# Designing a nanobody against an SH3 domain-containing protein

The target is an SH3 domain-containing protein from Sphingomonadales.

Target sequence: MDKPDPRSVPLRGDLAHIALAGKYFVPHYAVPQPRTVMPGGAPLLAADEDGGEELCSLMEGDSFEVLDIAGAWAWGCLSVDGPVGYVQLDRLEPLS

Starting nanobody, numbered sequentially along the chain: EVQLVESGGGLVQAGGSLRLSCVASGIDVSDDPLAWYRQPPGNERDWVATIAGDNLFYADSVKGRFTVSRDNAKNTLYLQMNSLEPEDTATYYCWDFDNRIWGQGTLVTVSS

Backbone model:
Amino acid sequence: MDKPDPRSVPLRGDLAHIALAGKYFVPHYAVPQPRTVMPGGAPLLAADEDGGEELCSLMEGDSFEVLDIAGAWAWGCLSVDGPVGYVQLDRLEPLS
Amino acid sequence: EVQLVESGGGLVQAGGSLRLSCVASGIDVSDDPLAWYRQPPGNERDWVATIAGDNLFYADSVKGRFTVSRDNAKNTLYLQMNSLEPEDTATYYCWDFDNRIWGQGTLVTVSS
């Protein structure tokens, strides 16, 4: 039973991207909430901490699909196929 | 090339019904996770419903009134909308999660 790659499959513990229903059974499915990256961009990190491994760099105006928010961090993805990771919440435009 | 084409929108009185269609090409609607979204005038696009495999999901605001379904022979996704209210006024879009493509949208206007 191979575990999916957490950097490419938006599945974490008991939560998964809603498009993964039917492929992965979890208690909760999240509908992606697209957010726009603020001026200055933001790193997409593998962990919810400053100085974590940067998976890629998001640029101003990029759309990030938020699946969960905890503290100062948003967990999400660029698409259901990834990449998957963490962005600081204050680097995303607030919901209006 | 993947294409989604919505239709079936129009003007309807509150309490009425409409069925929206999303005809797909370049994909098989039975295979891909698909969704309906809507964008009310002056607002952001909101999620309405998702079909993924045999699983159906609905936003709380539409549960019990809206039904998503597929017709695989016609390669078409449907949204049956019953008991419509003015707050349902929006442009409705279908979305393919795997290909990240929207349709052009179909406008639904619900008058009181």
């Amino acid at each position: 039973m191979d575990k999916p790659d957490p950097r490419s499959v938006p599945l974490r513990g008991d939560l998964a991207h809603i498009a993964l229903a039917g492929k992965y059974f979890v208690p909760h499915y999240a509908v992606p909430q697209p957010r726009t990256v603020m001026p200055g961009g933001a790193p997409l990190l593998a962990a919810d901490e400053d100085g974590g491994e940067e998976l890629c760099s998001l640029m101003e105006g990029d759309s990030f699909e938020v699946l969960d928010i905890a503290g100062a961090w948003a967990w999400g993805c660029l698409s259901v196929d990834g990449p998957v990771g963490y962005v600081q919440l204050d680097r995303l435009e607030p919901l209006s | 090339e993947v294409q989604l084409v919505e239709s079936g929108g129009g003007l309807v009185q509150a309490g009425g019904s409409l069925r929206l269609s999303c005809v797909a090409s370049g994909i098989d609607v039975s295979d891909d996770p698909l969704a309906w979204y809507r964008q009310p005038p002056g607002n952001e696009r909101d999620w309405v419903a998702t079909i993924a495999g045999d699983n159906l999901f609905y936003a709380d605001s539409v549960k019990g009134r809206f039904t998503v379904s597929r017709d695989n022979a016609k390669n078409t996704l449907y949204l049956q909308m019953n008991s419509l209210e003015p707050e349902d006024t929006a442009t409705y879009y279908c979305w393919d999660f795997d290909n990240r493509i929207w349709g052009q949208g179909t406008l639904v206007t619900v008058s009181s």

Nothing here was measured: all structures and effects on binding are computed predictions.

## CDR2 and the surrounding loops

The starting design is the first baseline. Its A52 touches target A21, and its F57 rests against target I18, A21 and Y29. What do A52F and F57Y do together?

They are predicted to destabilize the complex severely, leaving no reliable binding arrangement. Both add bulk near target A21, so crowding is plausible.

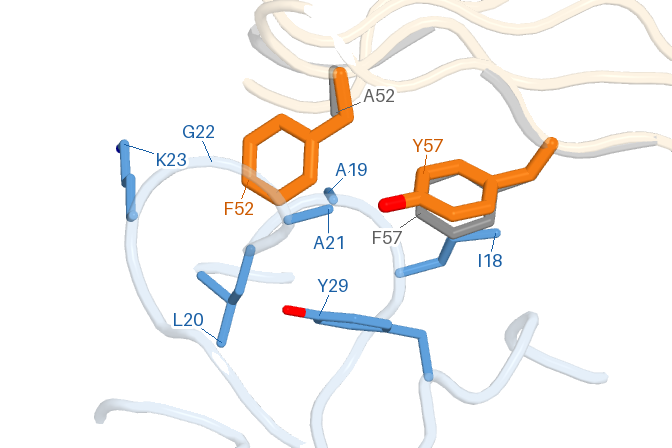
A52F and F57Y overlaid on the baseline pose near target I18, A21 and Y29, with old side chains gray, new ones orange and target residues blue. Throughout, dashed lines are the polar contacts of just the one model drawn; the text goes by what most predictions agree on, which may be fewer bonds.

A52 sits against target A21, and R100, in CDR3, against target S79. How does the nanobody fare with A52S and R100L?

The pair is expected to hurt badly, and the binder's placement becomes uncertain. Serine adds polarity at a nonpolar contact and leucine removes a charge; either could be responsible.

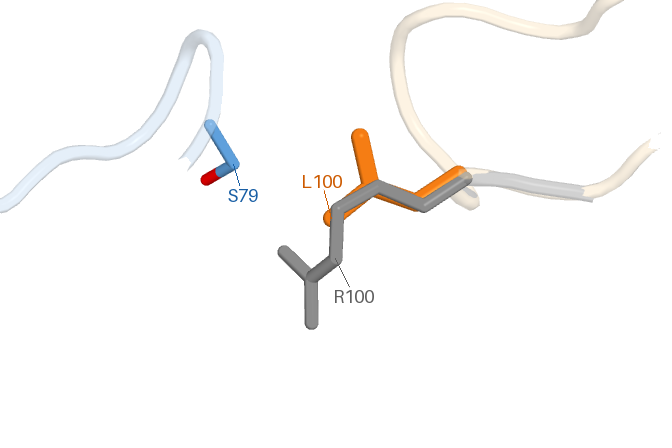
R100L overlaid on the baseline pose beside target S79.

Both A52 and N55 contact target A21. What follows from A52P with N55P?

Strong destabilization is predicted, with no dependable pose. Proline restricts the backbone and lacks an amide hydrogen, so these mutations may distort CDR2.

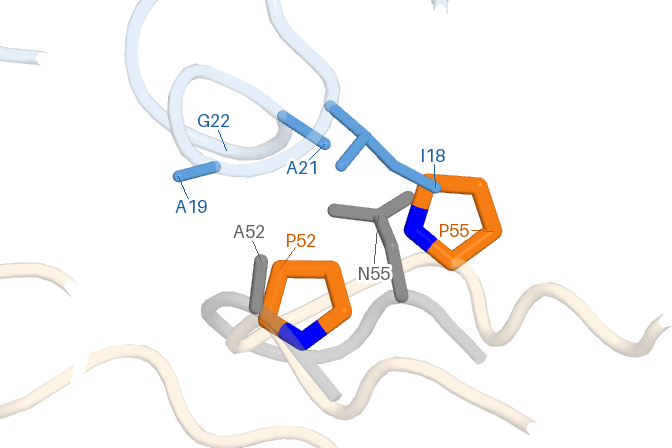
A52P and N55P overlaid on the baseline pose near target A19, A21 and G22.

P33, in CDR1, lies against target A19, while N55 meets target A21. What about P33T and N55D?

This step is expected to hurt greatly, and the docking becomes unclear. Losing proline's rigidity could matter, as could placing a charge beside an alanine.

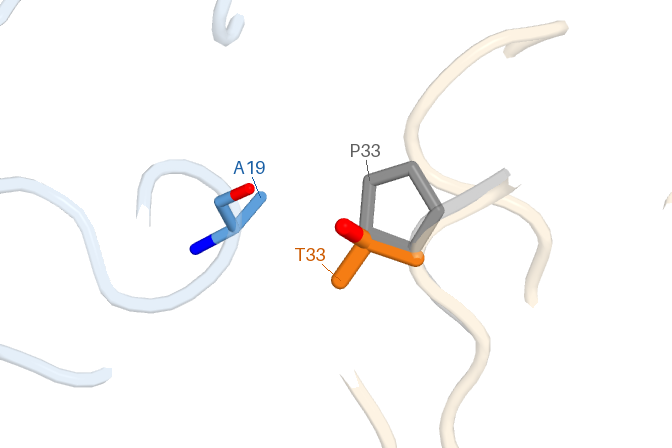
P33T overlaid on the baseline pose beside target A19.

F57 covers target I18, A21 and Y29, and R100 touches target S79. How do F57W and R100D change things?

They are predicted to destabilize the complex sharply, with no trustworthy fit. Tryptophan may be too large, or aspartate may suit the acidic surroundings near target E65 poorly.

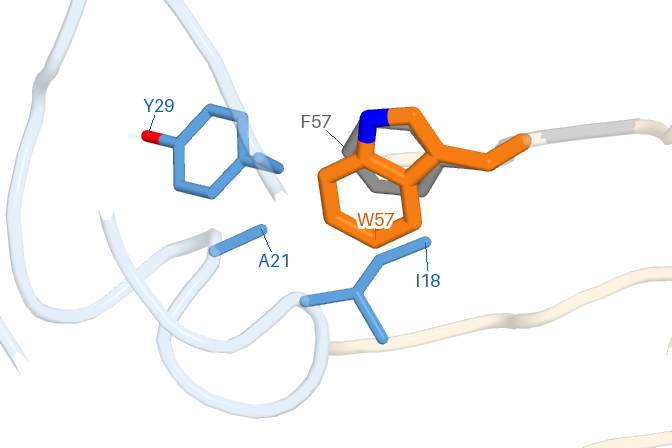
F57W overlaid on the baseline pose near target I18, A21 and Y29.

P33 contacts target A19, and T50, in CDR2, contacts target I18. What happens with P33R and T50V?

A large loss of stability is predicted, and no convincing pose emerges. Valine is about the size of threonine, making the long, charged arginine the likelier culprit, though neither is tested alone.

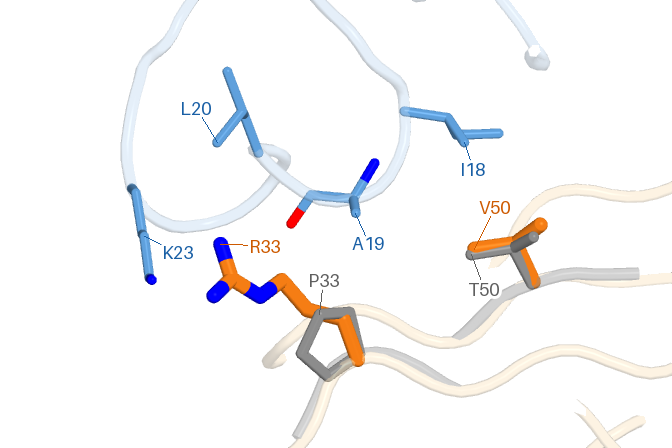
P33R and T50V overlaid on the baseline pose near target I18 and A19.

## Around the target's A21–K23 loop

G53, in CDR2, only grazes target A21. What does G53M do?

It is predicted to stabilize the complex and becomes the baseline. Methionine reaches target G22 and K23, probably because its flexible, nonpolar chain can settle along the loop where glycine offers no side chain.

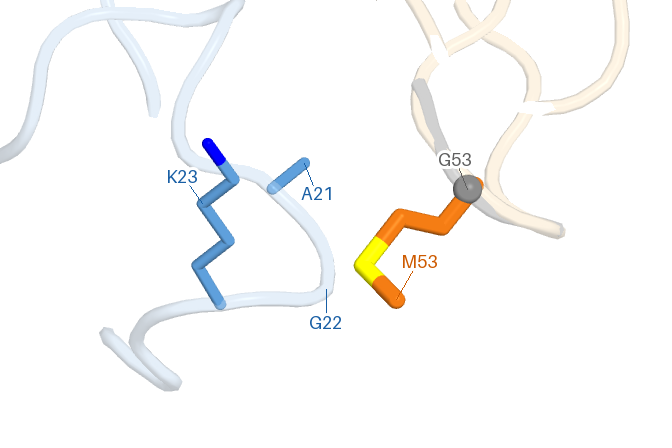
G53M beside target A21, G22 and K23.

F57 still lies against target I18, A21 and Y29. What is the effect of F57Y on its own?

The mutation is expected to hurt severely, leaving the binding arrangement in doubt. Only a hydroxyl is added, which suggests that this largely nonpolar patch lacks either room or a hydrogen-bond partner for it. It could also account for the first step's result.

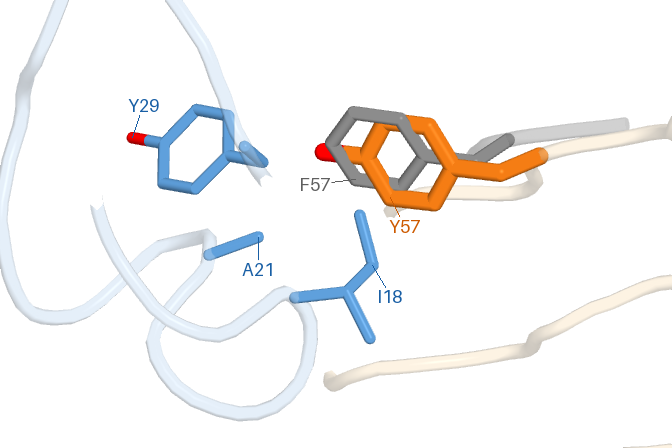
F57Y beside target I18, A21 and Y29.

T50 touches target I18, and N55 touches target A21. How do T50N and N55L fare?

Together they are predicted to destabilize the complex greatly, and the binder finds no clear placement. Asparagine may pack poorly against isoleucine, or leucine may disturb the CDR2 turn.

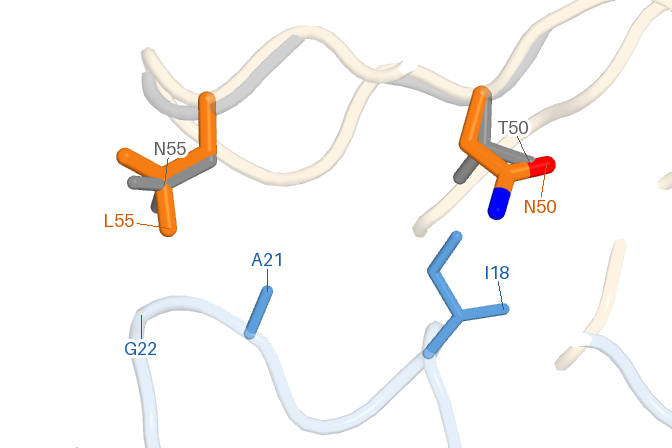
T50N and N55L overlaid on the baseline pose near target I18, A21 and G22.

M53 rests on target G22 and K23. What comes of M53Y?

It is expected to hurt considerably. Tyrosine keeps those contacts and adds target A21, so the contacts do not explain the loss. A rigid ring may follow this loop less comfortably than methionine.

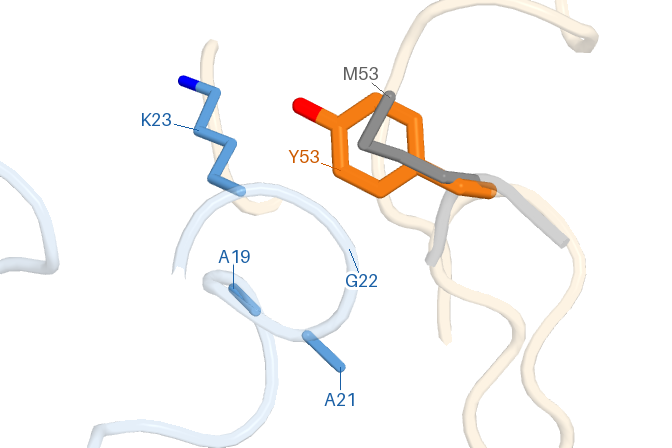
M53Y beside target A21, G22 and K23.

A52 meets target A21, next to M53 on target G22 and K23. What do A52D and M53G produce?

The prediction is a much less stable complex with no settled pose. Restoring glycine gives up methionine's packing, but the starting design docks with glycine there. That points to aspartate, whose charge may be costly to bury.

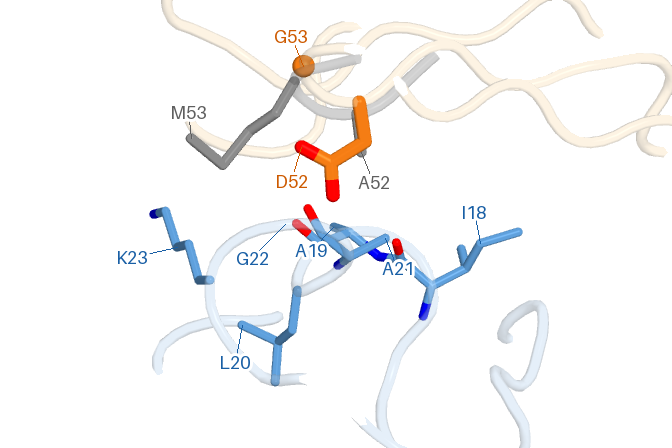
A52D and M53G overlaid on the baseline pose near target A21, G22 and K23.

With A52 again on target A21 and M53 on target G22 and K23, what about A52M and M53D?

These are expected to hurt badly, and the fit cannot be trusted. Methionine may overfill position 52, while aspartate replaces a useful nonpolar chain. Any attraction to target K23 appears insufficient to compensate.

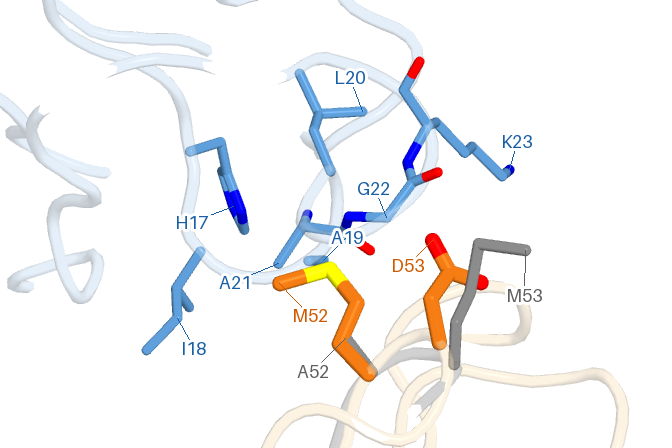
A52M and M53D overlaid on the baseline pose near target A19, A21, G22 and K23.

## CDR3 and the loops beside it

F97, in CDR3, contacts target H17, I18, A19 and P32. In this baseline, R100 touches target S79 and forms a salt bridge with target E65. What do F97Y and R100T do?

The pair is predicted to stabilize the complex and is carried forward. Y97 keeps the same partners, and T100 still meets target S79 but loses the salt bridge. The contacts do not explain the gain, and neither mutation can take sole credit.

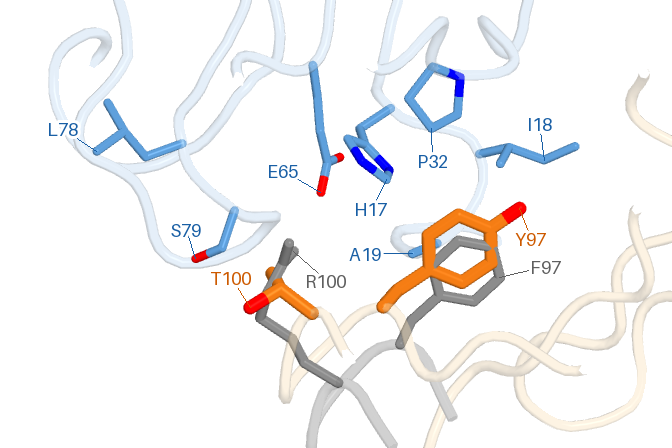
F97Y and R100T near target H17, I18, A19, P32, E65 and S79.

N55 lies against target A21, and Y97 against target H17, I18, A19 and P32. How does N55E with Y97F turn out?

It is expected to hurt a great deal, with no reliable docking. Earlier baselines accommodate F97, so glutamate beside a nonpolar residue is the stronger suspect, although tyrosine's hydroxyl may also matter.

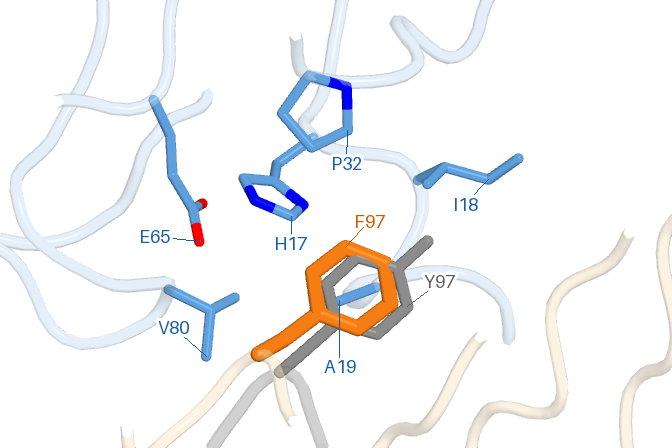
Y97F near target H17, I18, A19 and P32.

P33 and T50 touch target A19 and I18, respectively. What is the result of P33M and T50M?

Severe destabilization is predicted, and the pose becomes doubtful. Methionine is nonpolar, but its length may hold apart surfaces that compact residues let meet.

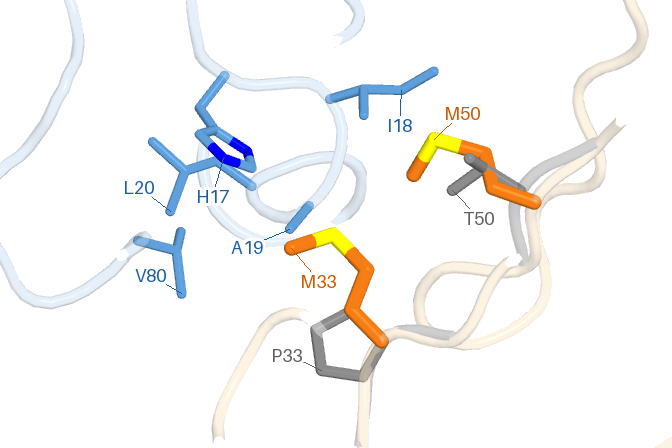
P33M and T50M overlaid on the baseline pose near target I18 and A19.

A52 now contacts target A19, while D98, in CDR3, sits near the like-charged target D81. What happens with A52K and D98P?

They are expected to hurt heavily, leaving no credible arrangement. Proline removes the charge repulsion but may bend CDR3, and lysine brings length and charge to a seemingly tight spot.

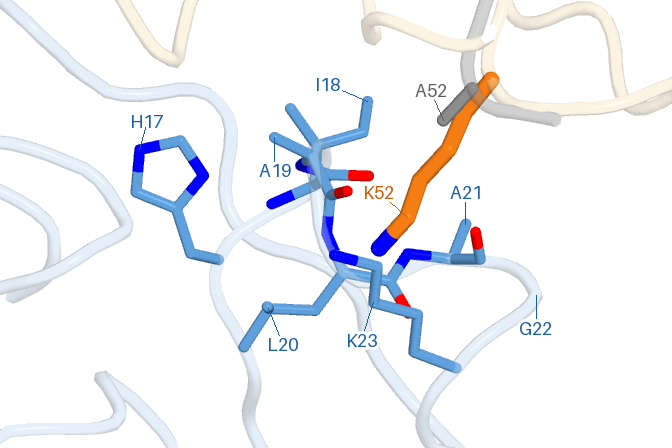
A52K overlaid on the baseline pose near target A19, A21 and K23.

W95, at the base of CDR3, just brushes target E65, and D98 remains near target D81. What do W95Y and D98E bring?

This step is predicted to stabilize the complex greatly and becomes the baseline. Y95 hydrogen-bonds to target E65, and the longer E98 reaches target V80 while staying near D81's negative charge. The well-placed hydroxyl and the added packing may both contribute.

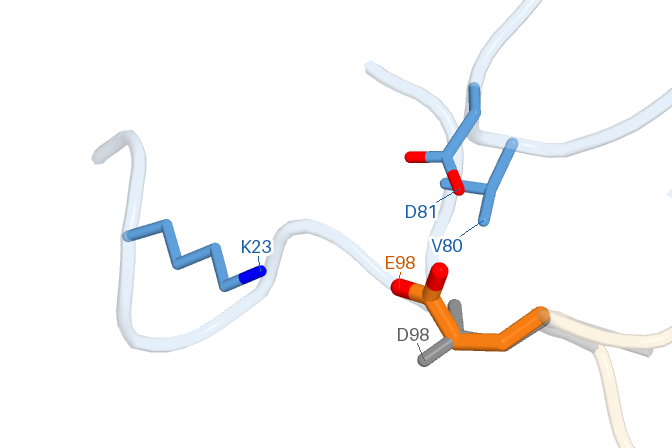
D98E near target K23, V80 and D81.

T100 rests against target S79. What does T100V do?

Stability is predicted to stay about the same, so the baseline keeps threonine. The similarly shaped valine also contacts target S79, suggesting that threonine's hydroxyl contributes little.

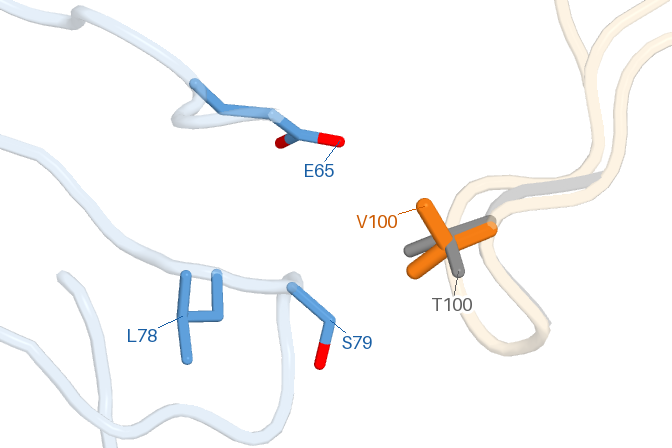
T100V near target E65, L78 and S79.

## The resulting interface

The best design carries G53M, W95Y, F97Y, D98E and R100T. It is predicted to form a far more stable complex than the starting nanobody, with a confidently modelled interface.

Final sequence: EVQLVESGGGLVQAGGSLRLSCVASGIDVSDDPLAWYRQPPGNERDWVATIAMDNLFYADSVKGRFTVSRDNAKNTLYLQMNSLEPEDTATYYCYDYENTIWGQGTLVTVSS

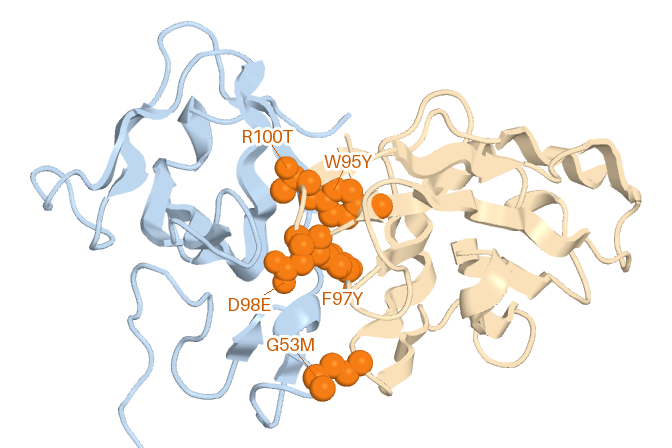
The final complex, with the target pale blue, the binder pale orange and side chains that differ from the start as orange spheres.

## What this target wants from a binder

The predictions favor close packing around target I18, A19 and A21. The binder supplies compact P33, T50, A52 and N55, alongside the aromatic W47, F57 and Y97. In its framework, Y37 also hydrogen-bonds to the backbone of target P32, and W102 rests on target P34.

Around this core, they favor flexible methionine at binder position 53 against target G22, and tyrosine at 95 to hydrogen-bond with target E65, introduced together with glutamate at 98 against target V80. At 100, threonine and valine serve about equally against target S79, and arginine's salt bridge appears dispensable.

The clearest things to avoid are tyrosine at binder positions 53 and 57, each predicted to hurt badly on its own. Added bulk or charge at 33, 50, 52 and 55, and prolines in CDR2, also look unfavorable, though that evidence comes from paired mutations.